Fitting an antibody to a helical patch on a DUF4351 protein

A leucine sits exposed on a helix of a DUF4351 domain-containing protein from Clostridium, with glutamates and tyrosines for neighbors. This mix of oily and charged surface is our target, and the binder is an antibody Fv with a heavy chain (HC) and a light chain (LC). Every structure and binding effect here is predicted by computer, with nothing measured at the bench.

The target sequence: MGKAEEELRMTDLGKSLIQEEIEKRKAELLIKMLMQKFKKVSDEYKGKIKILPEETIELIATYIFELNSVEELEKYF

The starting antibody: VH: EVQLVESGGGLVQPGGSLRLSCAASGFTVSNYRIHWVRQAPGKGLEWVASIFTSQGSTYYADSVKGRFTISADTSKNTAYLQMNSLRAEDTAVYYCARSQFPLGFDYWGQGTLVTVSS VL: DIQMTQSPSSLSASVGDRVTITCRASQSIYYVLAWYQQKPGKAPKLLIYSASKLESGVPSRFSGSRSGTDFTLTISSLQPEDFATYYCQQHRYNPYTFGQGTKVEIK

In silico complex, binder last:
Amino acid sequence: MGKAEEELRMTDLGKSLIQEEIEKRKAELLIKMLMQKFKKVSDEYKGKIKILPEETIELIATYIFELNSVEELEKYF
Amino acid sequence: EVQLVESGGGLVQPGGSLRLSCAASGFTVSNYRIHWVRQAPGKGLEWVASIFTSQGSTYYADSVKGRFTISADTSKNTAYLQMNSLRAEDTAVYYCARSQFPLGFDYWGQGTLVTVSS
Amino acid sequence: DIQMTQSPSSLSASVGDRVTITCRASQSIYYVLAWYQQKPGKAPKLLIYSASKLESGVPSRFSGSRSGTDFTLTISSLQPEDFATYYCQQHRYNPYTFGQGTKVEIK
Repeated sequence: MGKAEEELRMTDLGKSLIQEEIEKRKAELLIKMLMQKFKKVSDEYKGKIKILPEETIELIATYIFELNSVEELEKYF
Repeated sequence: EVQLVESGGGLVQPGGSLRLSCAASGFTVSNYRIHWVRQAPGKGLEWVASIFTSQGSTYYADSVKGRFTISADTSKNTAYLQMNSLRAEDTAVYYCARSQFPLGFDYWGQGTLVTVSS
Repeated sequence: DIQMTQSPSSLSASVGDRVTITCRASQSIYYVLAWYQQKPGKAPKLLIYSASKLESGVPSRFSGSRSGTDFTLTISSLQPEDFATYYCQQHRYNPYTFGQGTKVEIK
């Protein structure tokens, strides 16, 4: 990690930007997991998943093997 | 209107068997998790067993594992609790309830009393 | 197994009082916690789901909150019909577990 990146990370703006990137990557991973299990996730659902709170994304990931369909996630939106 | 109605409770001797029924109406059993929760006289709530028929999954409390079997007949929209090798500590009101994860148990039956006594 | 430590075990309060009941989970359950009300001879009734969401038809004087593994049920202004026993429940992980209950008595 470069010196400029470390300084940005230590500021309020830098912390906010890092947290946003972490949340985006978790949502993208969940979408990939859902695509692997169900073969298709609509663009509408991809968009809704991307704005879910980080903890909800984590919760869904912990029980993804008990999901019967992507549509069961509607209760989170 | 969503309803769950328990039946099959009664007096049974230790070591005996009893089968409880949970008849569901107003929803399809296979779309939900169905649970049995019991309450001994004057005591708190204790989860007993759950079934999630769409996944073919059943779960049991350690206190009943190997003695109780939860099942469902989707054609009758009914869940069952087969209770074998009953003991005095199994004496309780038995409730059935439904849920959709991660929501709570939103509908409960009125319960059926099981008394295990000599 | 996840222990739900509920307190107090009982309390006595006057109509109009603010009542607070707490539960602590022995490990993370995310927000997969429900609160139930049970009156004598009746089945439990869902009040709060997902730690803080009010069930349909439940009066707005009931609310739930969370800080980590600490969960709170609050009745902002106690009414005579609120005397009952209250239970928290985690249902993220098997075995599902309830707190021991809190009996609320009206003075």

Numbering runs sequentially along each chain. Antibody residues carry HC or LC, and unprefixed residues belong to the target.

At the start, the leucine, L59, is surrounded by LC Y30, LC Y31 and LC V32 from CDR-L1 and HC F101 from CDR-H3. Salt bridges flank this cluster, from LC R66 to E55 and from HC R33 to E66. Each candidate is compared with the baseline, the best design so far.

What happens with LC Y30W and LC R92H? The tyrosine rests against E55, E58, L59 and T62, while the CDR-L3 arginine hydrogen bonds to T62's side chain and backbone. Predicted affinity decreases sharply, and the model cannot place the antibody reliably. A bulkier ring and a shorter hydrogen-bonding side chain arrive together, so their effects cannot be separated.

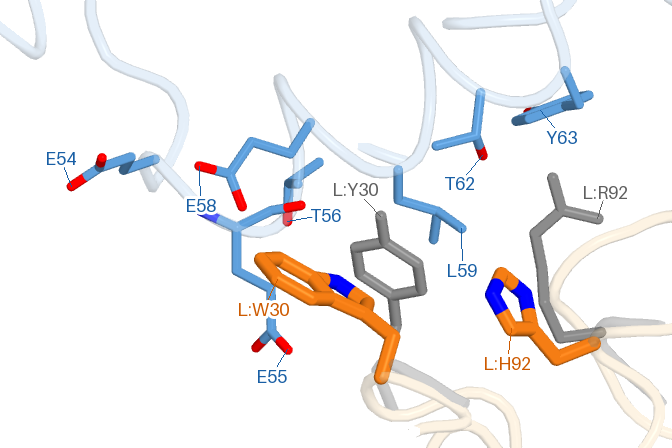
LC Y30W and LC R92H overlaid on the baseline pose near E55, L59 and T62, with old side chains gray, new ones orange and target residues blue. Only one of the repeated predictions is pictured each time, with dashes for its possible hydrogen bonds; some don't hold up in repeat predictions, and the text doesn't count them.

How do LC Y31W and LC V32N fare? Both original residues touch L59, and the tyrosine also lies against E55 and hydrogen bonds to T56. This candidate ranks far worse, with no dependable binding geometry. Tryptophan may crowd the helix, or a polar amide may be a poor partner for leucine.

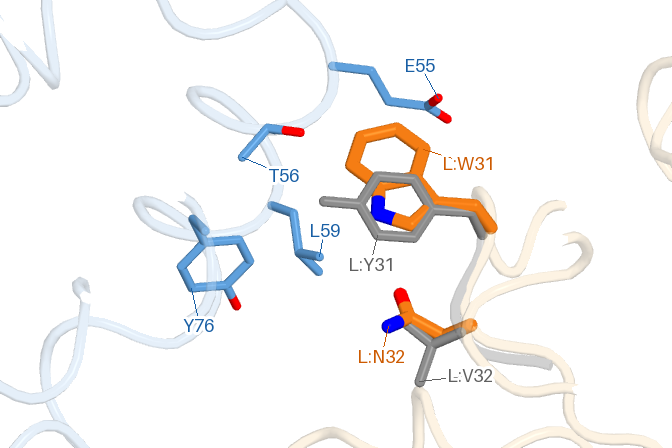
LC Y31W and LC V32N overlaid on the baseline pose beside E55, T56 and L59.

What about HC Y59K, LC Y30G and LC Y31R? The HC tyrosine, in CDR-H2, only grazes E66, whereas the LC tyrosines cover E55 and L59. Predicted binding is greatly reduced, and no convincing complex forms. Positive charge might seem a natural match for glutamates, but it apparently cannot make up for stripping both rings from the leucine.

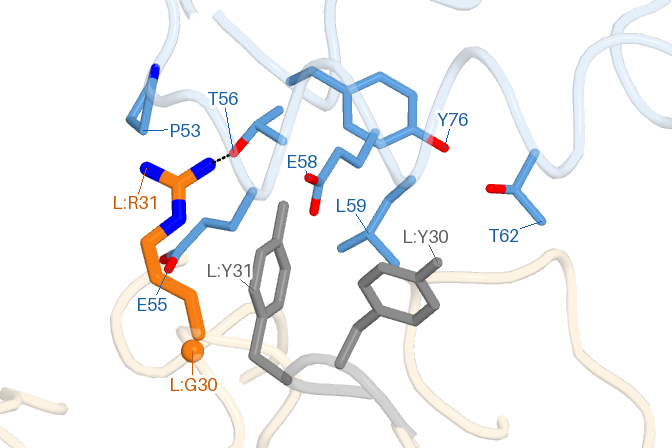
LC Y31R and LC Y30G near E55, T56, E58 and L59.

Next, what do HC S54T, LC Y30S and LC Y31F do? The CDR-H2 serine hydrogen bonds to N68, in a target loop, and the tyrosines lie along the L59 helix. The antibody is much less likely to bind, by the model, and its placement is uncertain. The drop from tyrosine to serine removes the most surface, making it a suspect, though nothing isolates it.

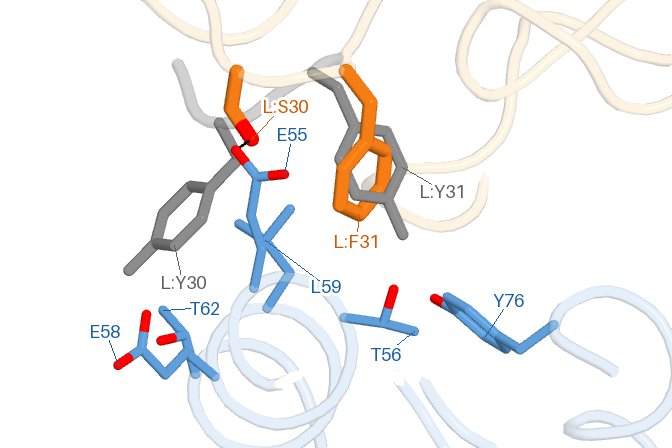
LC Y31F and LC Y30S beside E55, T56, L59 and T62.

How does the site respond to HC R33K and HC Q55R? The CDR-H1 arginine forms the salt bridge with E66, and the CDR-H2 glutamine hydrogen bonds to N68 and the E66 backbone. The pair is predicted to weaken binding. The lysine only brushes Y63 and E66, while the new arginine leans on F65 and E66 without those hydrogen bonds. Reach and geometry seem to matter beyond charge alone.

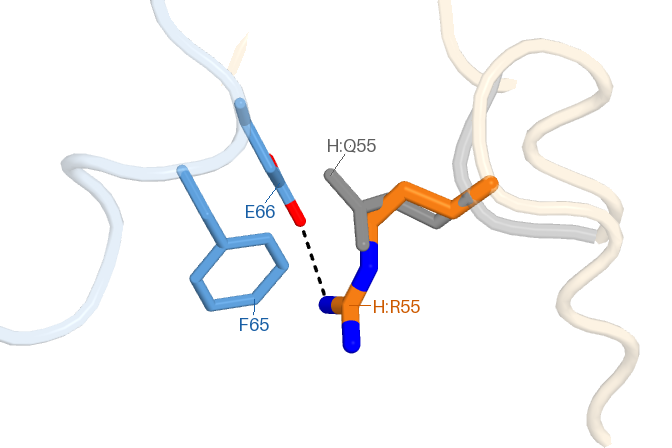
HC Q55R beside F65 and E66, with the baseline overlaid on the new pose.

What follows from HC R33N, HC F52L and LC Y30D? The arginine pairs with E66, the CDR-H2 phenylalanine skims E66 and N68, and the tyrosine covers the L59 helix. The result ranks far worse and has no trustworthy pose. Asparagine cannot form a salt bridge, and aspartate may be repelled by E55 and E58, so both flanks could suffer.

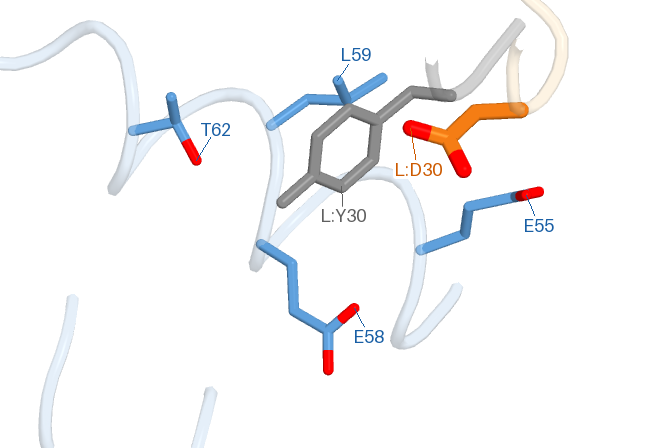
LC Y30D near E55, E58, L59 and T62.

And if LC Y30D comes with HC F101W? That phenylalanine nestles against L59 and Y63, and its backbone hydrogen bonds to K75. Predicted affinity decreases steeply, with no settled orientation. Every candidate replacing LC Y30 has lost its pose, which suggests the tyrosine matters, although other edits always came along. The tryptophan's own effect is unknown.

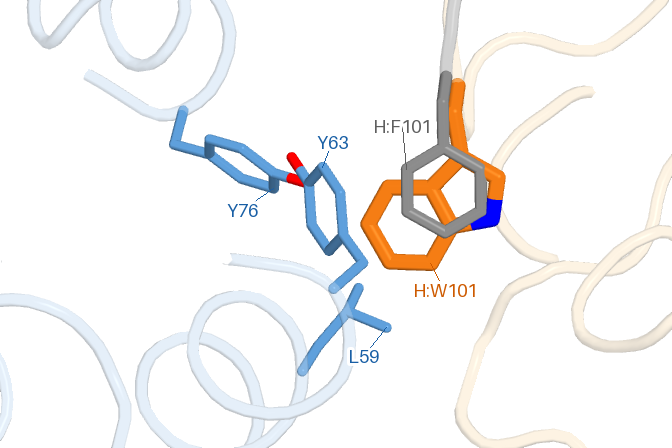
HC F101W overlaid on the baseline pose near L59, Y63 and Y76.

Where do HC Q55D, HC Y59F and LC R92W lead? The glutamine hydrogen bonds to E66 and N68, the tyrosine is at the edge of E66, and the arginine holds T62. Predicted binding is heavily reduced, and the model finds no clear way to dock. An acid beside E66 is a plausible cause, as is a large ring crowding the helix.

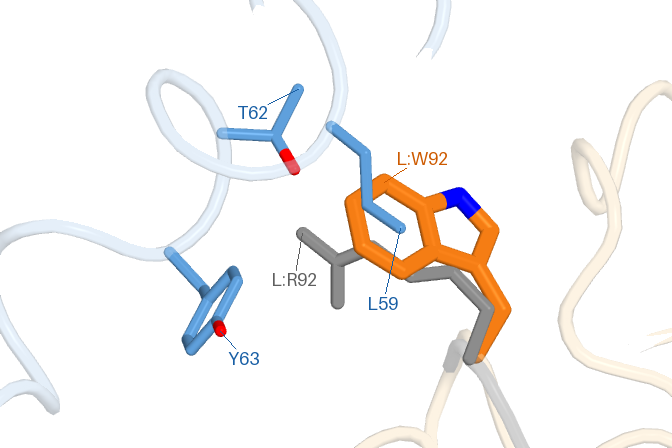
LC R92W overlaid on the baseline pose beside L59, T62 and Y63.

What is the effect of LC Y31D with LC R92K? The tyrosine contacts E55, T56 and L59, and the arginine hydrogen bonds to T62. These edits are predicted to weaken binding greatly, leaving the complex poorly defined. Aspartate probably suits neither the oily L59 nor the acidic E55, though the lysine may contribute.

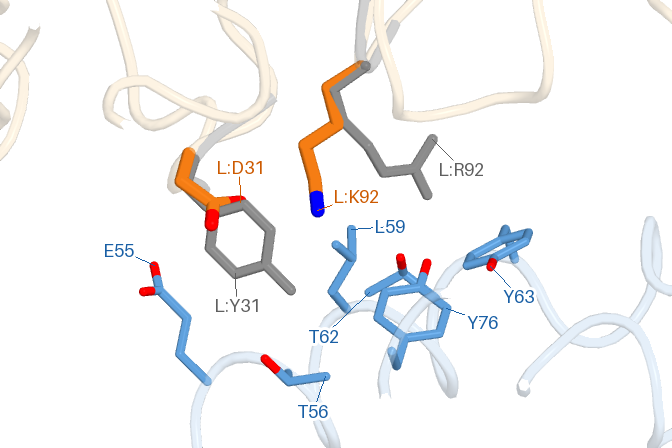
LC Y31D and LC R92K overlaid on the baseline pose near E55, L59 and T62.

What changes with HC P102M and HC L103M, in CDR-H3? The proline sits against K75 and Y76, and the leucine has no consistent contact. Predicted affinity increases, and both edits enter the baseline. The pose shifts: HC M102 reaches L59, Y63 and Y76, while HC M103 meets K75. HC F101 leaves L59 and its hydrogen bond to K75, and HC F52 settles on F65. Long, flexible, nonpolar side chains plausibly fill the space between the helices better, and removing proline may free the loop.

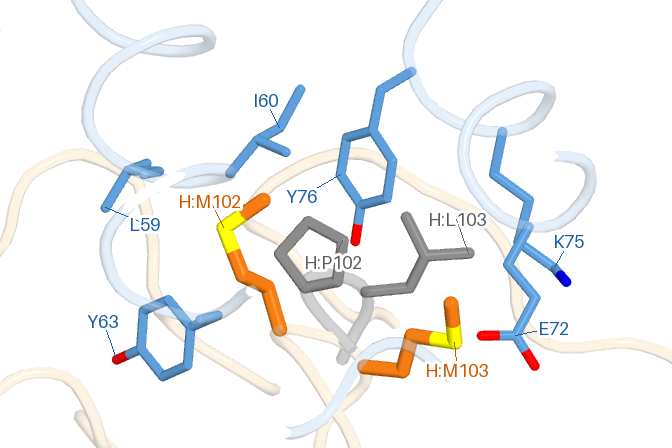
HC P102M and HC L103M among L59, Y63, K75 and Y76.

How does this baseline take HC Y32F and LC V32Y? The CDR-H1 tyrosine just reaches N68, and the valine now fits against both L59 and Y63. The candidate is far less likely to bind, by the model, which yields no reliable pose. With the earlier LC V32N, this hints at a spot for something small and nonpolar, though neither edit was tested alone.

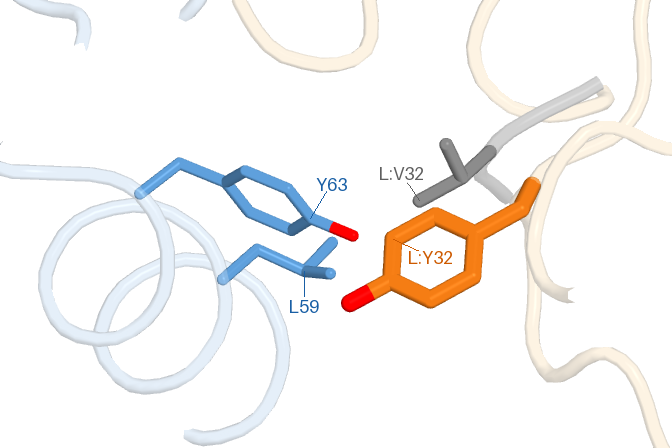
LC V32Y beside L59 and Y63.

What comes of LC Y49F and LC S52D? The framework tyrosine lies against K75, while the CDR-L2 serine makes no lasting contact. Predicted binding is improved, and both edits are carried forward. The phenylalanine still touches K75 and the aspartate stays clear of the target, so the contacts do not explain the gain.

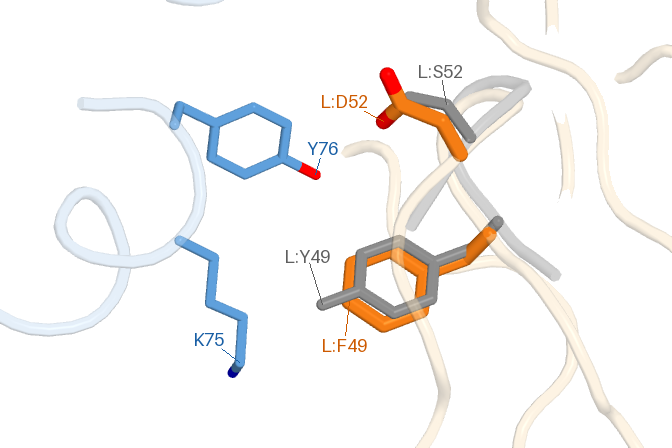
LC Y49F and LC S52D near K75 and Y76.

How about HC T53S, LC Y31F and LC R92H? The CDR-H2 threonine has no regular contact. The tyrosine now touches E55, T56, L59 and Y76 and hydrogen bonds to T56, while the arginine rests on Y63. This candidate ranks better and becomes the baseline.

The phenylalanine keeps the same neighbors without the hydrogen bond, and the histidine both touches Y63 and hydrogen bonds to it, a plausible source of the gain. HC Q100 and HC F101 add backbone-directed hydrogen bonds to N68 and E66, respectively, while LC H91 loses one to Y63. Both LC edits appeared earlier in candidates that ranked far worse, so accompanying edits or the shifted pose probably matter.

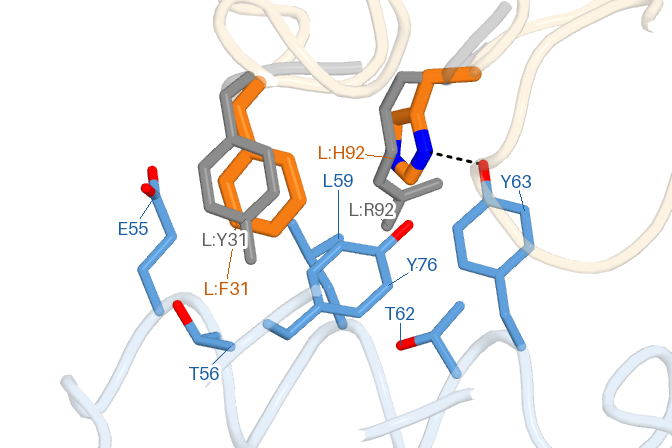
LC Y31F and LC R92H beside T56, L59, Y63 and Y76.

What do HC F101H and the reversion LC F31Y bring? The HC ring is now surrounded by I60, Y63, L67, L73 and Y76, and the LC ring touches E55, T56, L59 and Y76. Predicted affinity decreases. The histidine hydrogen bonds to E72 and Y76 but loses I60 and L73. The tyrosine regains its hydrogen bond to T56 but leaves Y76, and HC Q100 releases N68. New polar bonds apparently do not repay the lost nonpolar contact.

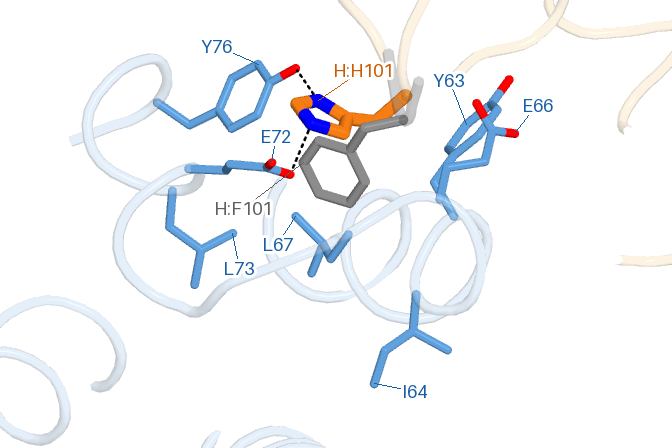
HC F101H among Y63, L67, E72, L73 and Y76.

What about HC F52Y with LC S50T? The phenylalanine lies against F65 and E66, and the CDR-L2 serine touches and hydrogen bonds to Y76. The candidate ranks worse. The tyrosine trades packing on F65 for a hydrogen bond to its backbone, while the threonine preserves the Y76 contacts. LC V32 also slips off L59, and LC K53 off K75, so the added bulk may disturb the wider fit.

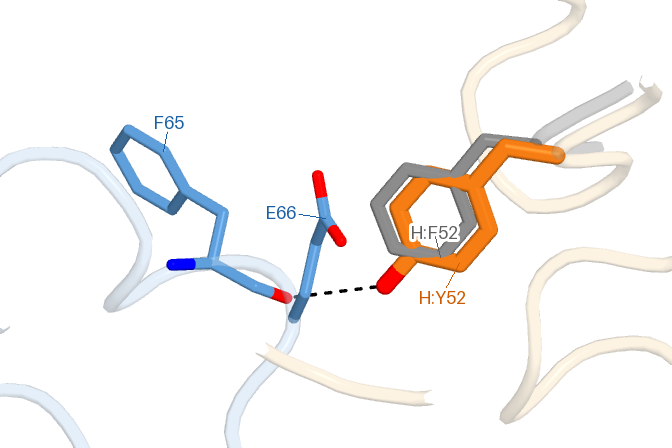
HC F52Y beside F65 and E66.

What happens with HC S99T and HC F105L? Neither CDR-H3 residue has a persistent contact with the target. Predicted binding is essentially unchanged, and the baseline stays. The replacements do not engage the target either. Elsewhere, HC M103 gains Y76 and LC H91 regains Y63, while HC Q100 loses its hydrogen bonds to N68, changes that may roughly cancel.

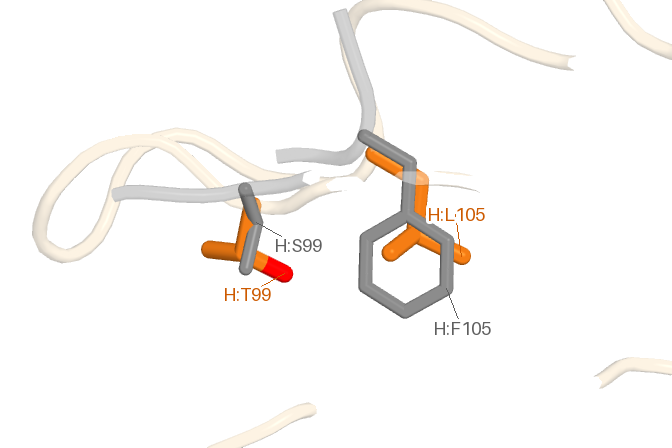
HC S99T and HC F105L, with no target residue close enough to draw.

The best design therefore carries HC T53S, HC P102M and HC L103M, together with LC Y31F, LC Y49F, LC S52D and LC R92H. It ranks far better than the starting antibody, and the model is confident in its interface.

The final sequence: VH: EVQLVESGGGLVQPGGSLRLSCAASGFTVSNYRIHWVRQAPGKGLEWVASIFSSQGSTYYADSVKGRFTISADTSKNTAYLQMNSLRAEDTAVYYCARSQFMMGFDYWGQGTLVTVSS VL: DIQMTQSPSSLSASVGDRVTITCRASQSIYFVLAWYQQKPGKAPKLLIFSADKLESGVPSRFSGSRSGTDFTLTISSLQPEDFATYYCQQHHYNPYTFGQGTKVEIK

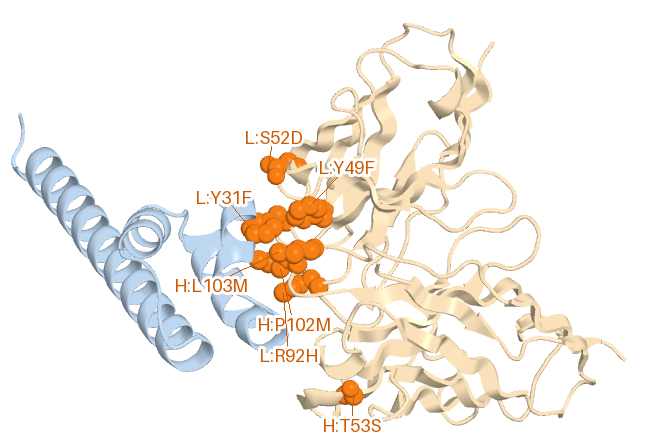
The whole final complex, with the target pale blue, the antibody pale orange and side chains that differ from the start as orange spheres.

For this target, the predictions favor a nonpolar center covering L59, I60, Y63, L67, L73 and Y76. Phenylalanine at HC 101 and flexible methionine at HC 102 fill it, with methionine at HC 103 reaching E72 and K75. Beside L59, they favor tyrosine at LC 30, phenylalanine at LC 31 and a small valine at LC 32. Around the rim, the favored design has arginines at HC 33 and LC 66 pairing with E66 and E55, phenylalanine at HC 52 against F65, and hydrogen bonds from histidine at LC 92 to Y63 and serine at LC 50 to Y76.

The predictions discourage acids near the target's glutamates, removing or enlarging the CDR-L1 rings, shortening HC R33, and trading nonpolar contact for extra hydrogen bonds. Since every candidate combined edits, these preferences are inferences, and they hold best for the combinations that were modelled.